Designing a minibinder against thiol peroxidase

Target, thiol peroxidase: MTQVTFKHNPVTLVGTERKVGDKAPNFTVVNRDLEEVTLHDYDGKVRLISVVPSIDTSVCSTQTRKFNEEASNLDNTVVLTISVDLPFAQKKWCAAEGLPNAITLSDHRDLSFGEAYGVIMKELRLLARSVFVVNAVGEIVYTEVVPEGSDHPNYEAAIEAAKKA

Starting minibinder: MTREEYREKLEYLKEKVIEKLEYLEELGYSDDHLDMVRYNETLKLINQALEIVDSMDFEYEVELIEDVIKIAERFL

The predicted pose of the binder on its target:
């Protein structure tokens, strides 16, 4: 069982923990146009899934910018930023950060992504900071759940995994 | 519901969340306490819904307001 903290307090992760080699489970999230989006809408592409607890913190801004700048340029690769923030707020945040092309997806309604990937922080109804890379055929090739939510993920490792996917 | 009815509902929920935060602060809880984080995140969602209420997009994004009301009522 992975011990995760948020602001140095232990949190309980809910959902199904995933590991490298798993077939990536589907999920249903909401995009900025209020359309339902699933993992399969990106079939055939390498998917770097960047998960943040809340978009309006400096760590979340850095995580989103770093992955969009360094991974979205890779061949056949998309970066998906997932949080429980409302699509309305994600859209405003992207505009304010100068990332109008960033793909943000909201798990606010049903926590479908959080349950499928085992990253719901039960006490907070937020998603634990994490990164997953799914290759073009739908296999998970990288997982990282950041042990303390205020810390950064391993950007180099995640981007390298996306390159080799 | 009308725009004003949604606004009144959200303002009520906001008031209840603020009361919870003030109570926890009186007990000496810091902003890092998980209950404080949860209520502050709930307040953030309510404020986002209030922005939708005041926006030109209200009629297109009403379902998000309803989502927030459901979340807030469950966790108050």
């Amino acid at each position: 069982m992975t011990q995760v903290t948020f602001k140095h307090n232990p949190v309980t992760l809910v959902g199904t923990e995933r590991k490298v080699g798993d077939k990536a489970p589907n999920f249903t999230v909401v995009n900025r146009d209020l359309e339902e989006v699933t993992l399969h809408d990106y079939d055939g592409k390498v998917r770097l899934i960047s998960v943040v607890p809340s978009i309006d913190t400096s760590v979340c801004s850095t995580q989103t910018r770093k992955f969009n700048e360094e991974a979205s340029n890779l061949d056949n690769t998309v970066v998906l930023t997932i949080s429980v923030d409302l699509p309305f707020a994600q859209k405003k945040w992207c505009a304010a950060e100068g990332l109008p092309n960033a793909i943000t997806l909201s798990d606010h309604r049903d926590l479908s992504f959080g349950e499928a990937y085992g990253v719901i922080m039960k006490e907070l109804r937020l998603l634990a900071r994490s990164v997953f890379v799914v290759n073009a055929v739908g296999e998970i090739v990288y997982t990282e759940v950041v042990p303390e939510g205020s810390d950064h993920p391993n950007y180099e490792a995640a981007i390298e995994a996306a390159k080799k996917a | 519901m009308t725009r004003e009815e949604y606004r009144e509902k959200l303002e009520y929920l906001k008031e209840k969340v603020i009361e919870k935060l003030e109570y926890l602060e009186e007990l000496g809880y810091s902003d890092d306490h998980l209950d404080m984080v949860r209520y502050n995140e709930t307040l953030k969602l309510i404020n986002q819904a209030l922005e939708i209420v005041d926006s030109m997009d209200f009629e297109y994004e009403v379902e998000l307001i309803e989502d927030v009301i459901k979340i807030a009522e469950r966790f108050l």

All structures and binding effects here are computed rather than measured, so read each as a prediction.

Step 1. Problem: What does Val68Leu, in the binder's third helix, do to the starting design? Solution: Predicted affinity falls sharply. Val68 rests against target Leu86, but the leucine variant cannot be placed reliably on the target, so its contacts are unknown. Leucine is longer and branches farther from the backbone, and it may not fit the same space. The starting design remains the running best.

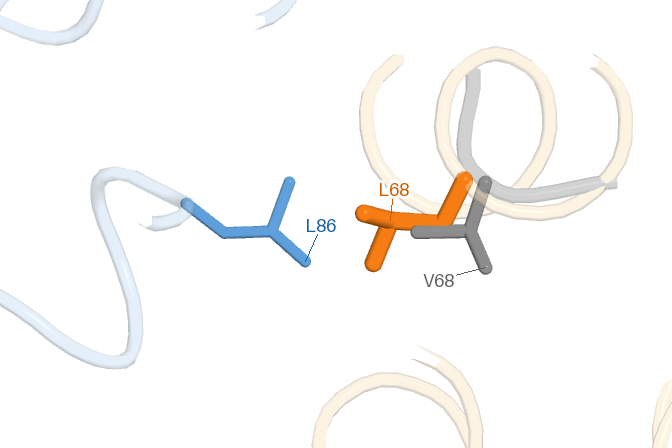
Val68Leu near target Leu86, with the variant laid onto the earlier design's pose, the old side chain gray, the new one orange and the target residue blue. Each close-up shows one of several predicted models, with close polar atoms joined by dashes; the discussion ignores those that don't recur across predictions.

Step 2. Problem: How does Tyr60Phe, also in the third helix, affect the design? Solution: Predicted affinity stays about level, and the substitution is not kept. Either ring only grazes target Leu34, suggesting that the hydroxyl contributes little in this design.

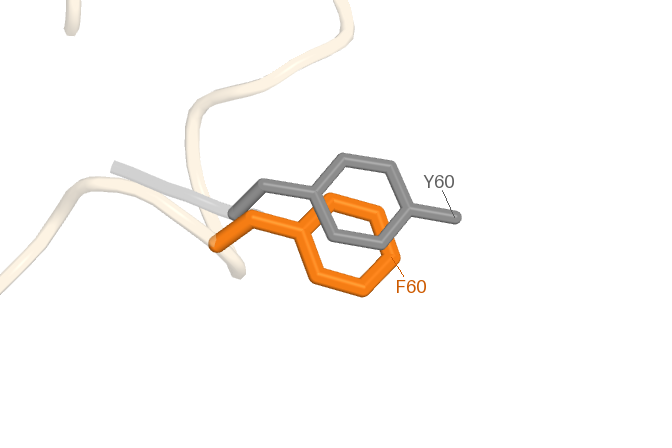
Tyr60Phe, with no target residue close enough to be drawn.

Step 3. Problem: What happens when Glu41Gly removes a side chain from the second helix? Solution: The prediction hardly moves, and the running best stands. Glu41 lies against target Leu126, whereas glycine makes no lasting contact. Binder Arg38 also leaves target Leu124, but binder Lys44 gains a salt bridge to target Asp85, which may offset the losses.

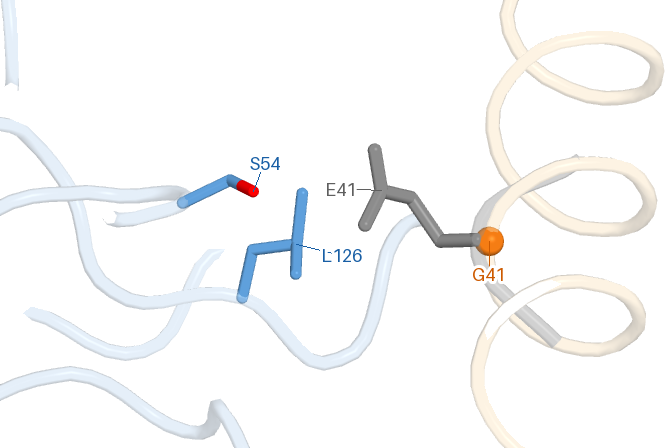
Glu41Gly with target Ser54 and Leu126.

Step 4. Problem: How does the binder fare with Leu34Phe in its second helix? Solution: It is predicted to bind far more weakly, so leucine stays. Binder Leu34 nestles among target Asn9, Val11, Glu123 and Leu124. Phenylalanine reaches target Pro10 but gives up the hydrophobic Val11 and Leu124, while target Lys7 loses its salt bridge to binder Asp32 and its contact with binder Val37. The flat ring probably fits poorly enough to disturb its neighbors.

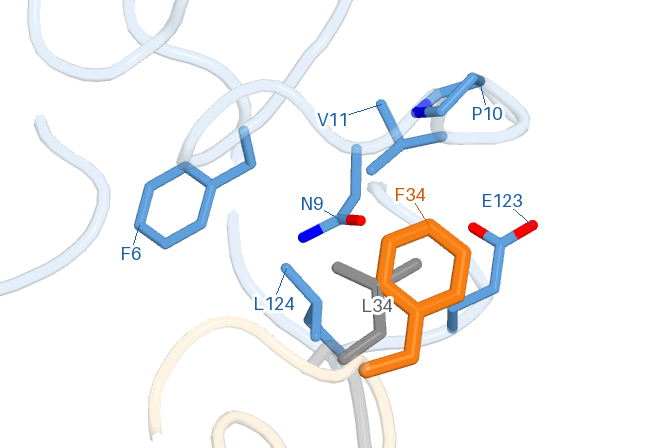
Leu34Phe among target Phe6, Asn9, Pro10, Val11, Glu123 and Leu124.

Step 5. Problem: What comes of His33Leu/Glu63Trp/Val68Ile, spanning a loop and the third helix? Solution: The variant comes out far behind in the prediction and is dropped. Leu33 loses histidine's faint touch on target Asn9. Trp63 spreads over target Val30, Leu34, His108 and Arg109 but cannot form glutamate's salt bridge to Arg109. Ile68 still meets target Leu86, although binder Leu45 no longer does. The lost charge pair and altered packing may both matter, but no single substitution can be blamed.

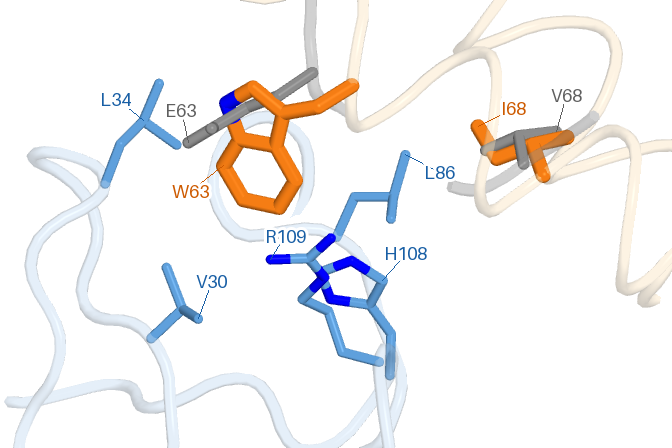
Glu63Trp and Val68Ile with target Val30, Leu34, Leu86, His108 and Arg109.

Step 6. Problem: What is the effect of Leu64Gln in the third helix? Solution: It is expected to enhance affinity, and the variant becomes the running best. Glutamine preserves leucine's contacts with target Leu34 and Pro87 and adds a hydrogen bond to the backbone of target Phe88. An amide that can both pack and pair with the main chain seems to suit this spot, even though some contacts elsewhere lapse, including binder Arg38 with target Leu124.

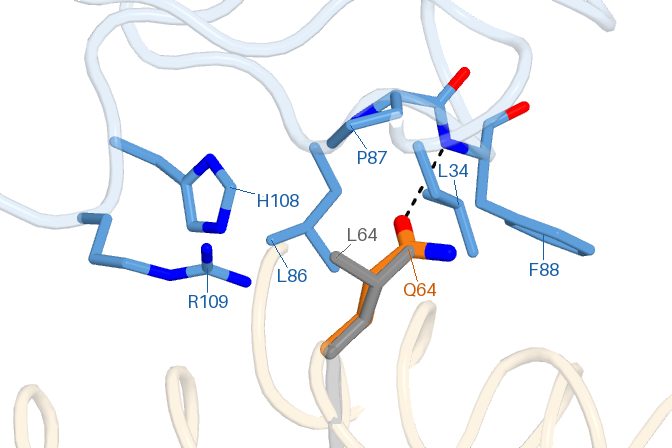
Leu64Gln with target Leu34, Leu86, Pro87, Phe88, His108 and Arg109.

Step 7. Problem: Where does Glu41Leu leave the design? Solution: It is predicted to bind about as tightly as the running best, which keeps Glu41. Leucine meets target Leu126 just as glutamate does. Elsewhere, binder Gln48 gains target Phe88, while binder Val37 loses target Phe6 and Lys7. Hydrophobic character alone appears to offer little at position 41.

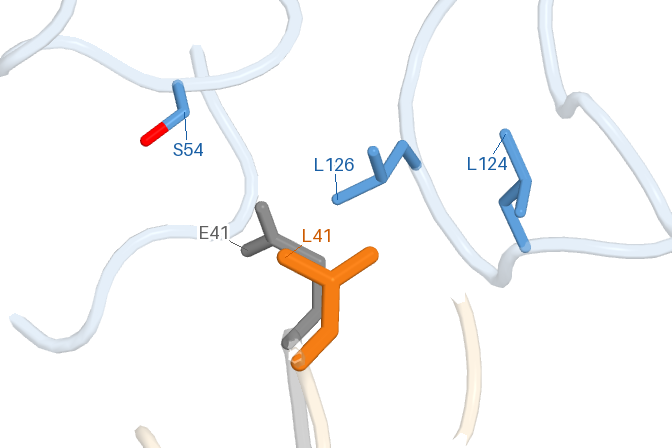
Glu41Leu beside target Ser54, Leu124 and Leu126.

Step 8. Problem: What does Leu34Trp do in the binder's second helix? Solution: It is expected to reduce affinity and is not kept. Tryptophan retains target Leu124 and forms a hydrogen bond to the backbone of target Pro10, but loses Val11. Binder Val37 parts from target Phe6 and Lys7, binder Glu63 loses its salt bridge, and binder Arg38 approaches the likewise positive target Arg125. Keeping Leu124 and adding the hydrogen bond may explain why tryptophan costs less than phenylalanine.

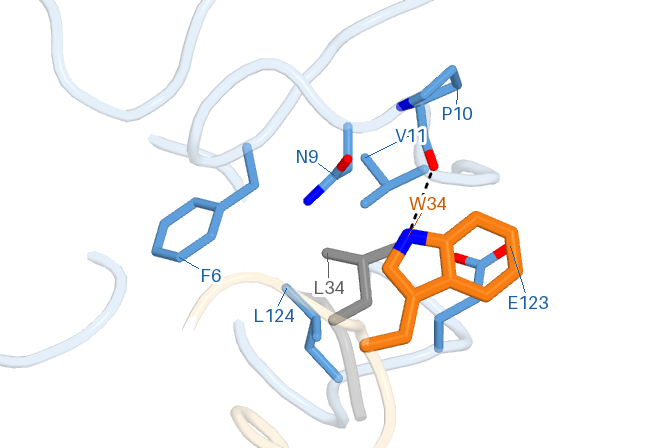
Leu34Trp among target Phe6, Asn9, Pro10, Val11, Glu123 and Leu124.

Step 9. Problem: With binder Gln64 now in place, what does Tyr60Phe do? Solution: Predicted affinity is again essentially unchanged, and tyrosine stays. Both rings merely brush target Leu34, so the hydroxyl still seems to have little to do.

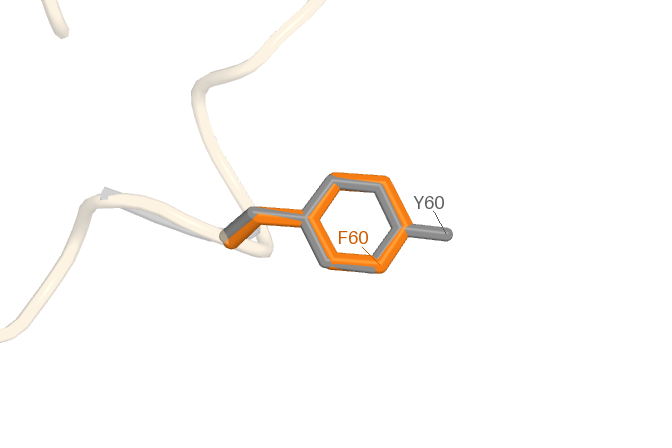
Tyr60Phe, with no target residue near enough to appear.

Step 10. Problem: How does the binder respond to the positive charge of Leu34Lys? Solution: Predicted affinity falls steeply, and the running best is unchanged. Lysine keeps target Asn9 and Glu123 but loses Val11 and Leu124, and the salt bridge from binder Asp32 to target Lys7 breaks. Despite the nearby glutamate, this site appears to need a nonpolar side chain that spans Val11 and Leu124.

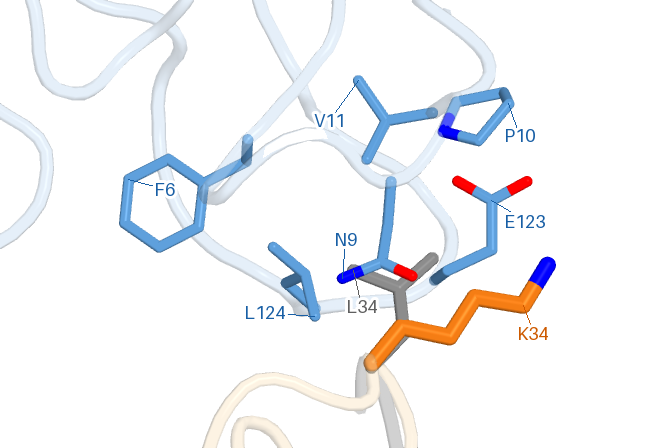
Leu34Lys among target Phe6, Asn9, Pro10, Val11, Glu123 and Leu124.

Step 11. Problem: What follows from Asp32Leu/Val37Ala/Phe75Trp, in the loop, second helix and third helix respectively? Solution: The combination is expected to reduce affinity greatly and is discarded. Leu32 keeps the backbone hydrogen bond to target Asn9 but cannot pair with the charge of target Lys7. Valine sits against target Phe6, Lys7 and Leu124, a patch that the smaller Ala37 scarcely reaches. Trp75 adds target Glu123 and Leu124 to the existing Arg125 contact. The losses around Lys7 may dominate, though the effects cannot be separated.

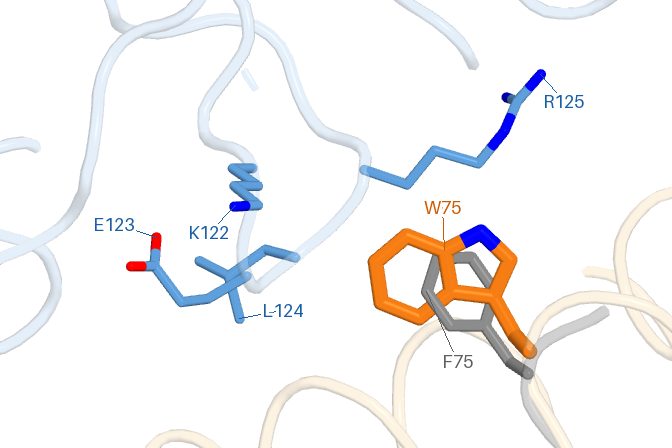
Phe75Trp with target Lys122, Glu123, Leu124 and Arg125.

Step 12. Problem: How does the binder respond to the negative charge of Gln48Glu in its second helix? Solution: Predicted affinity rises, making this the running best. Gln48 only skims target Leu86, Phe88 and Ala89, whereas glutamate settles against Phe88, and binder Arg38 regains target Leu124. Yet Glu48 also lies near target Asp56, where like charges should repel, so the contacts do not fully explain the gain.

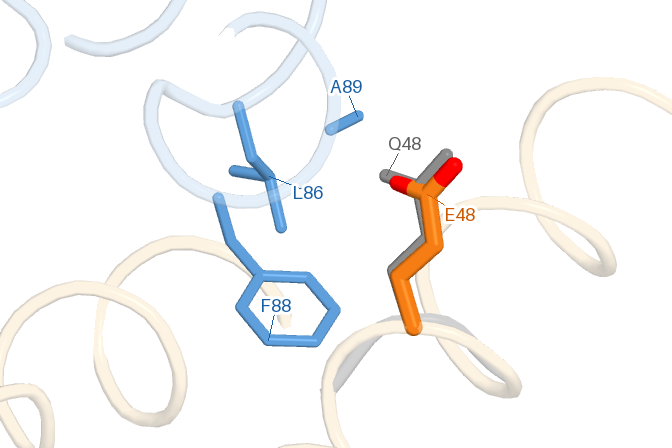
Gln48Glu beside target Leu86, Phe88 and Ala89.

Step 13. Problem: What does Glu41Phe/Glu61Tyr/Lys70Arg do across the second and third helices? Solution: The variant is predicted to bind more tightly, and all three substitutions carry forward. Phe41 keeps target Leu126 and extends to Ser54 and Val84. Tyr61 lies against target Leu34 and Phe88, which glutamate only grazed, while Arg70 just reaches target Arg109 where lysine had no steady partner. Binder Tyr60 now engages target Leu34 and forms a hydrogen bond to the backbone of target Asp33. Broader aromatic packing plausibly outweighs losses such as the hydrogen bond from binder Lys44 to target Ser54, but the credit belongs to the set.

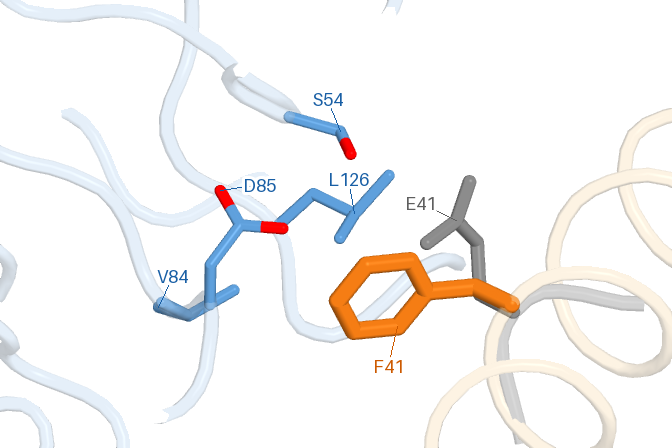
Glu41Phe with target Ser54, Val84, Asp85 and Leu126.

Step 14. Problem: What is the effect of Leu45Lys in the second helix? Solution: The variant comes out behind in the prediction, so Leu45 stays. Lysine trades leucine's contact with target Leu86 for a hydrogen bond to the backbone of target Val84. That bond probably cannot repay the lost hydrophobic packing and the cost of drawing a charge out of water.

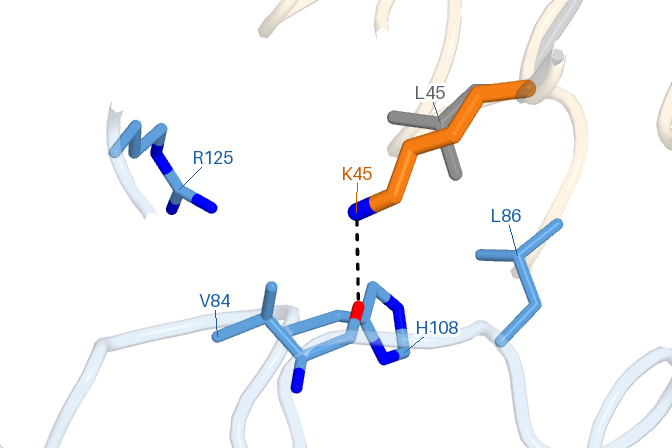
Leu45Lys with target Val84, Leu86, His108 and Arg125.

Step 15. Problem: How does the binder fare with Asp32Arg/Leu34Ile/Tyr61Phe? Solution: It is predicted to bind much more weakly, and the running best stands. The binder adopts a different pose, in which Arg32 and Phe61 have no stable partners and Ile34 meets target Lys122 instead of leucine's usual site. Putting a positive charge where Asp32 paired with target Lys7 may contribute, but the shifted pose and simultaneous substitutions leave the cause uncertain.

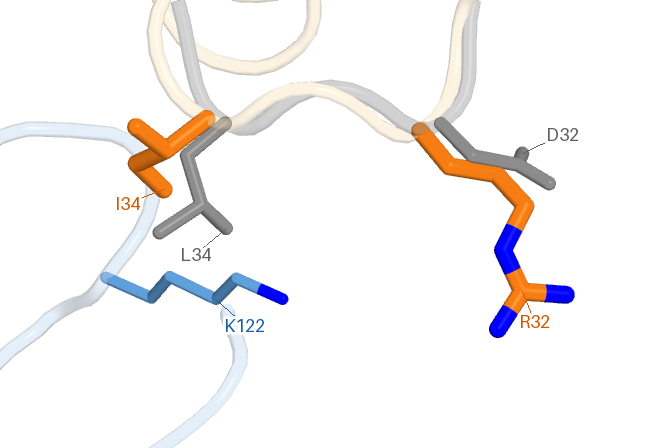
Leu34Ile and Asp32Arg with target Lys122, the old binder laid onto the new pose.

Step 16. Problem: What happens with Arg38Leu in the second helix? Solution: Predicted affinity holds roughly steady, and arginine is retained. Both side chains lean on target Leu124, suggesting that this contact uses the carbon portion of arginine and does not depend on its charge.

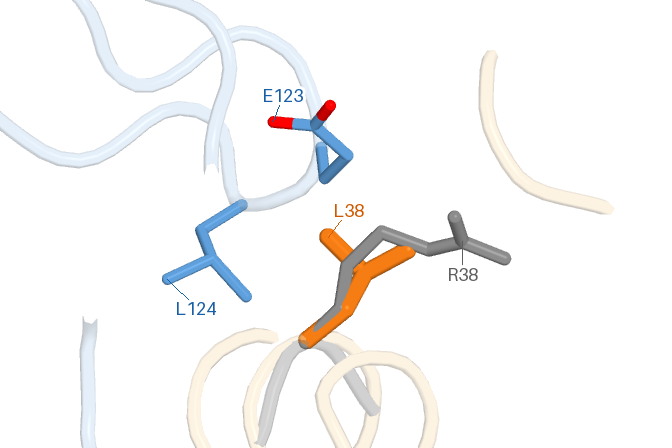
Arg38Leu beside target Glu123 and Leu124.

Step 17. Problem: What does the larger ring of Tyr60Trp do? Solution: The variant comes out about even in the prediction and is not adopted. Tryptophan stays against target Leu34 but loses the hydrogen bond to the backbone of target Asp33. That bond may be worth little, or the larger ring may compensate for it.

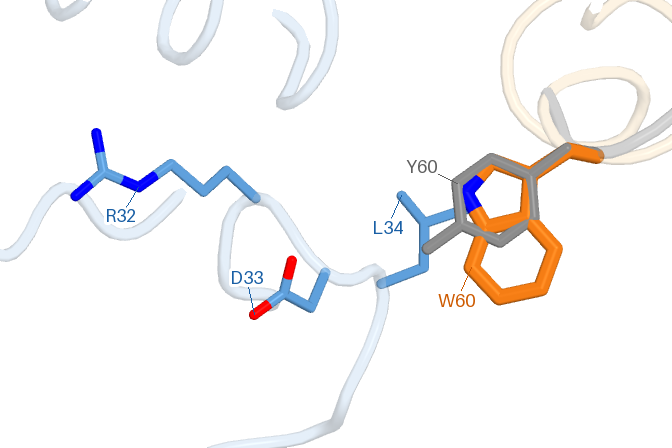
Tyr60Trp with target Arg32, Asp33 and Leu34.

The best design overall comes from step 13. It carries Glu41Phe/Gln48Glu/Glu61Tyr/Leu64Gln/Lys70Arg, comes out far ahead of the start in the prediction, and has a confidently modeled interface.

Final minibinder: MTREEYREKLEYLKEKVIEKLEYLEELGYSDDHLDMVRYNFTLKLINEALEIVDSMDFEYYVEQIEDVIRIAERFL

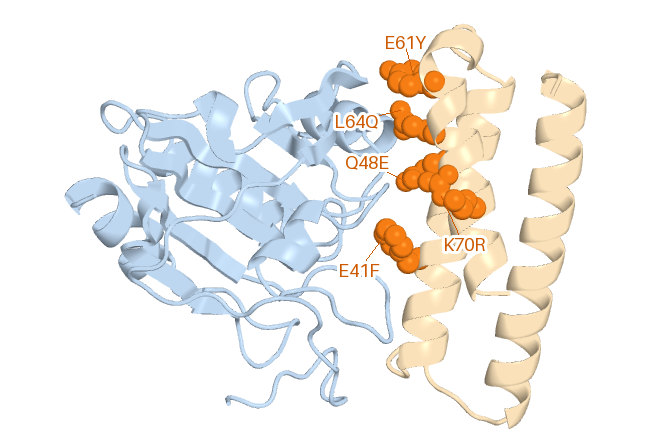
The whole final complex, with the target pale blue, the binder pale orange and the side chains that differ from the start shown as orange spheres.

Against this target, the predictions favor a binder with well-fitted aliphatic side chains: Leu34 spanning target Val11 and Leu124, Val37 beside target Phe6 and Lys7, and Leu45 and Val68 against target Leu86. At binder position 64 they favor glutamine, which adds a hydrogen bond to the backbone of target Phe88 while still packing. They also favor Glu48, for unclear reasons, and the aromatic Phe41 and Tyr61 as a group with Arg70.

The favored design also keeps acidic residues opposite the target's basic ones, with Asp32 facing Lys7, Glu51 facing Lys92, and Glu63 and Asp67 facing Arg109, although none of these pairs is tested alone. Binder positions 38 and 60 appear more forgiving, accepting leucine and other aromatic rings respectively.

The predictions disfavor aromatic rings or lysine at binder position 34, lysine at 45, leucine at 68, and the tested combinations that remove Asp32 or Glu63. At positions 34 and 45, a new hydrogen bond is not expected to make up for the loss of leucine's hydrophobic fit.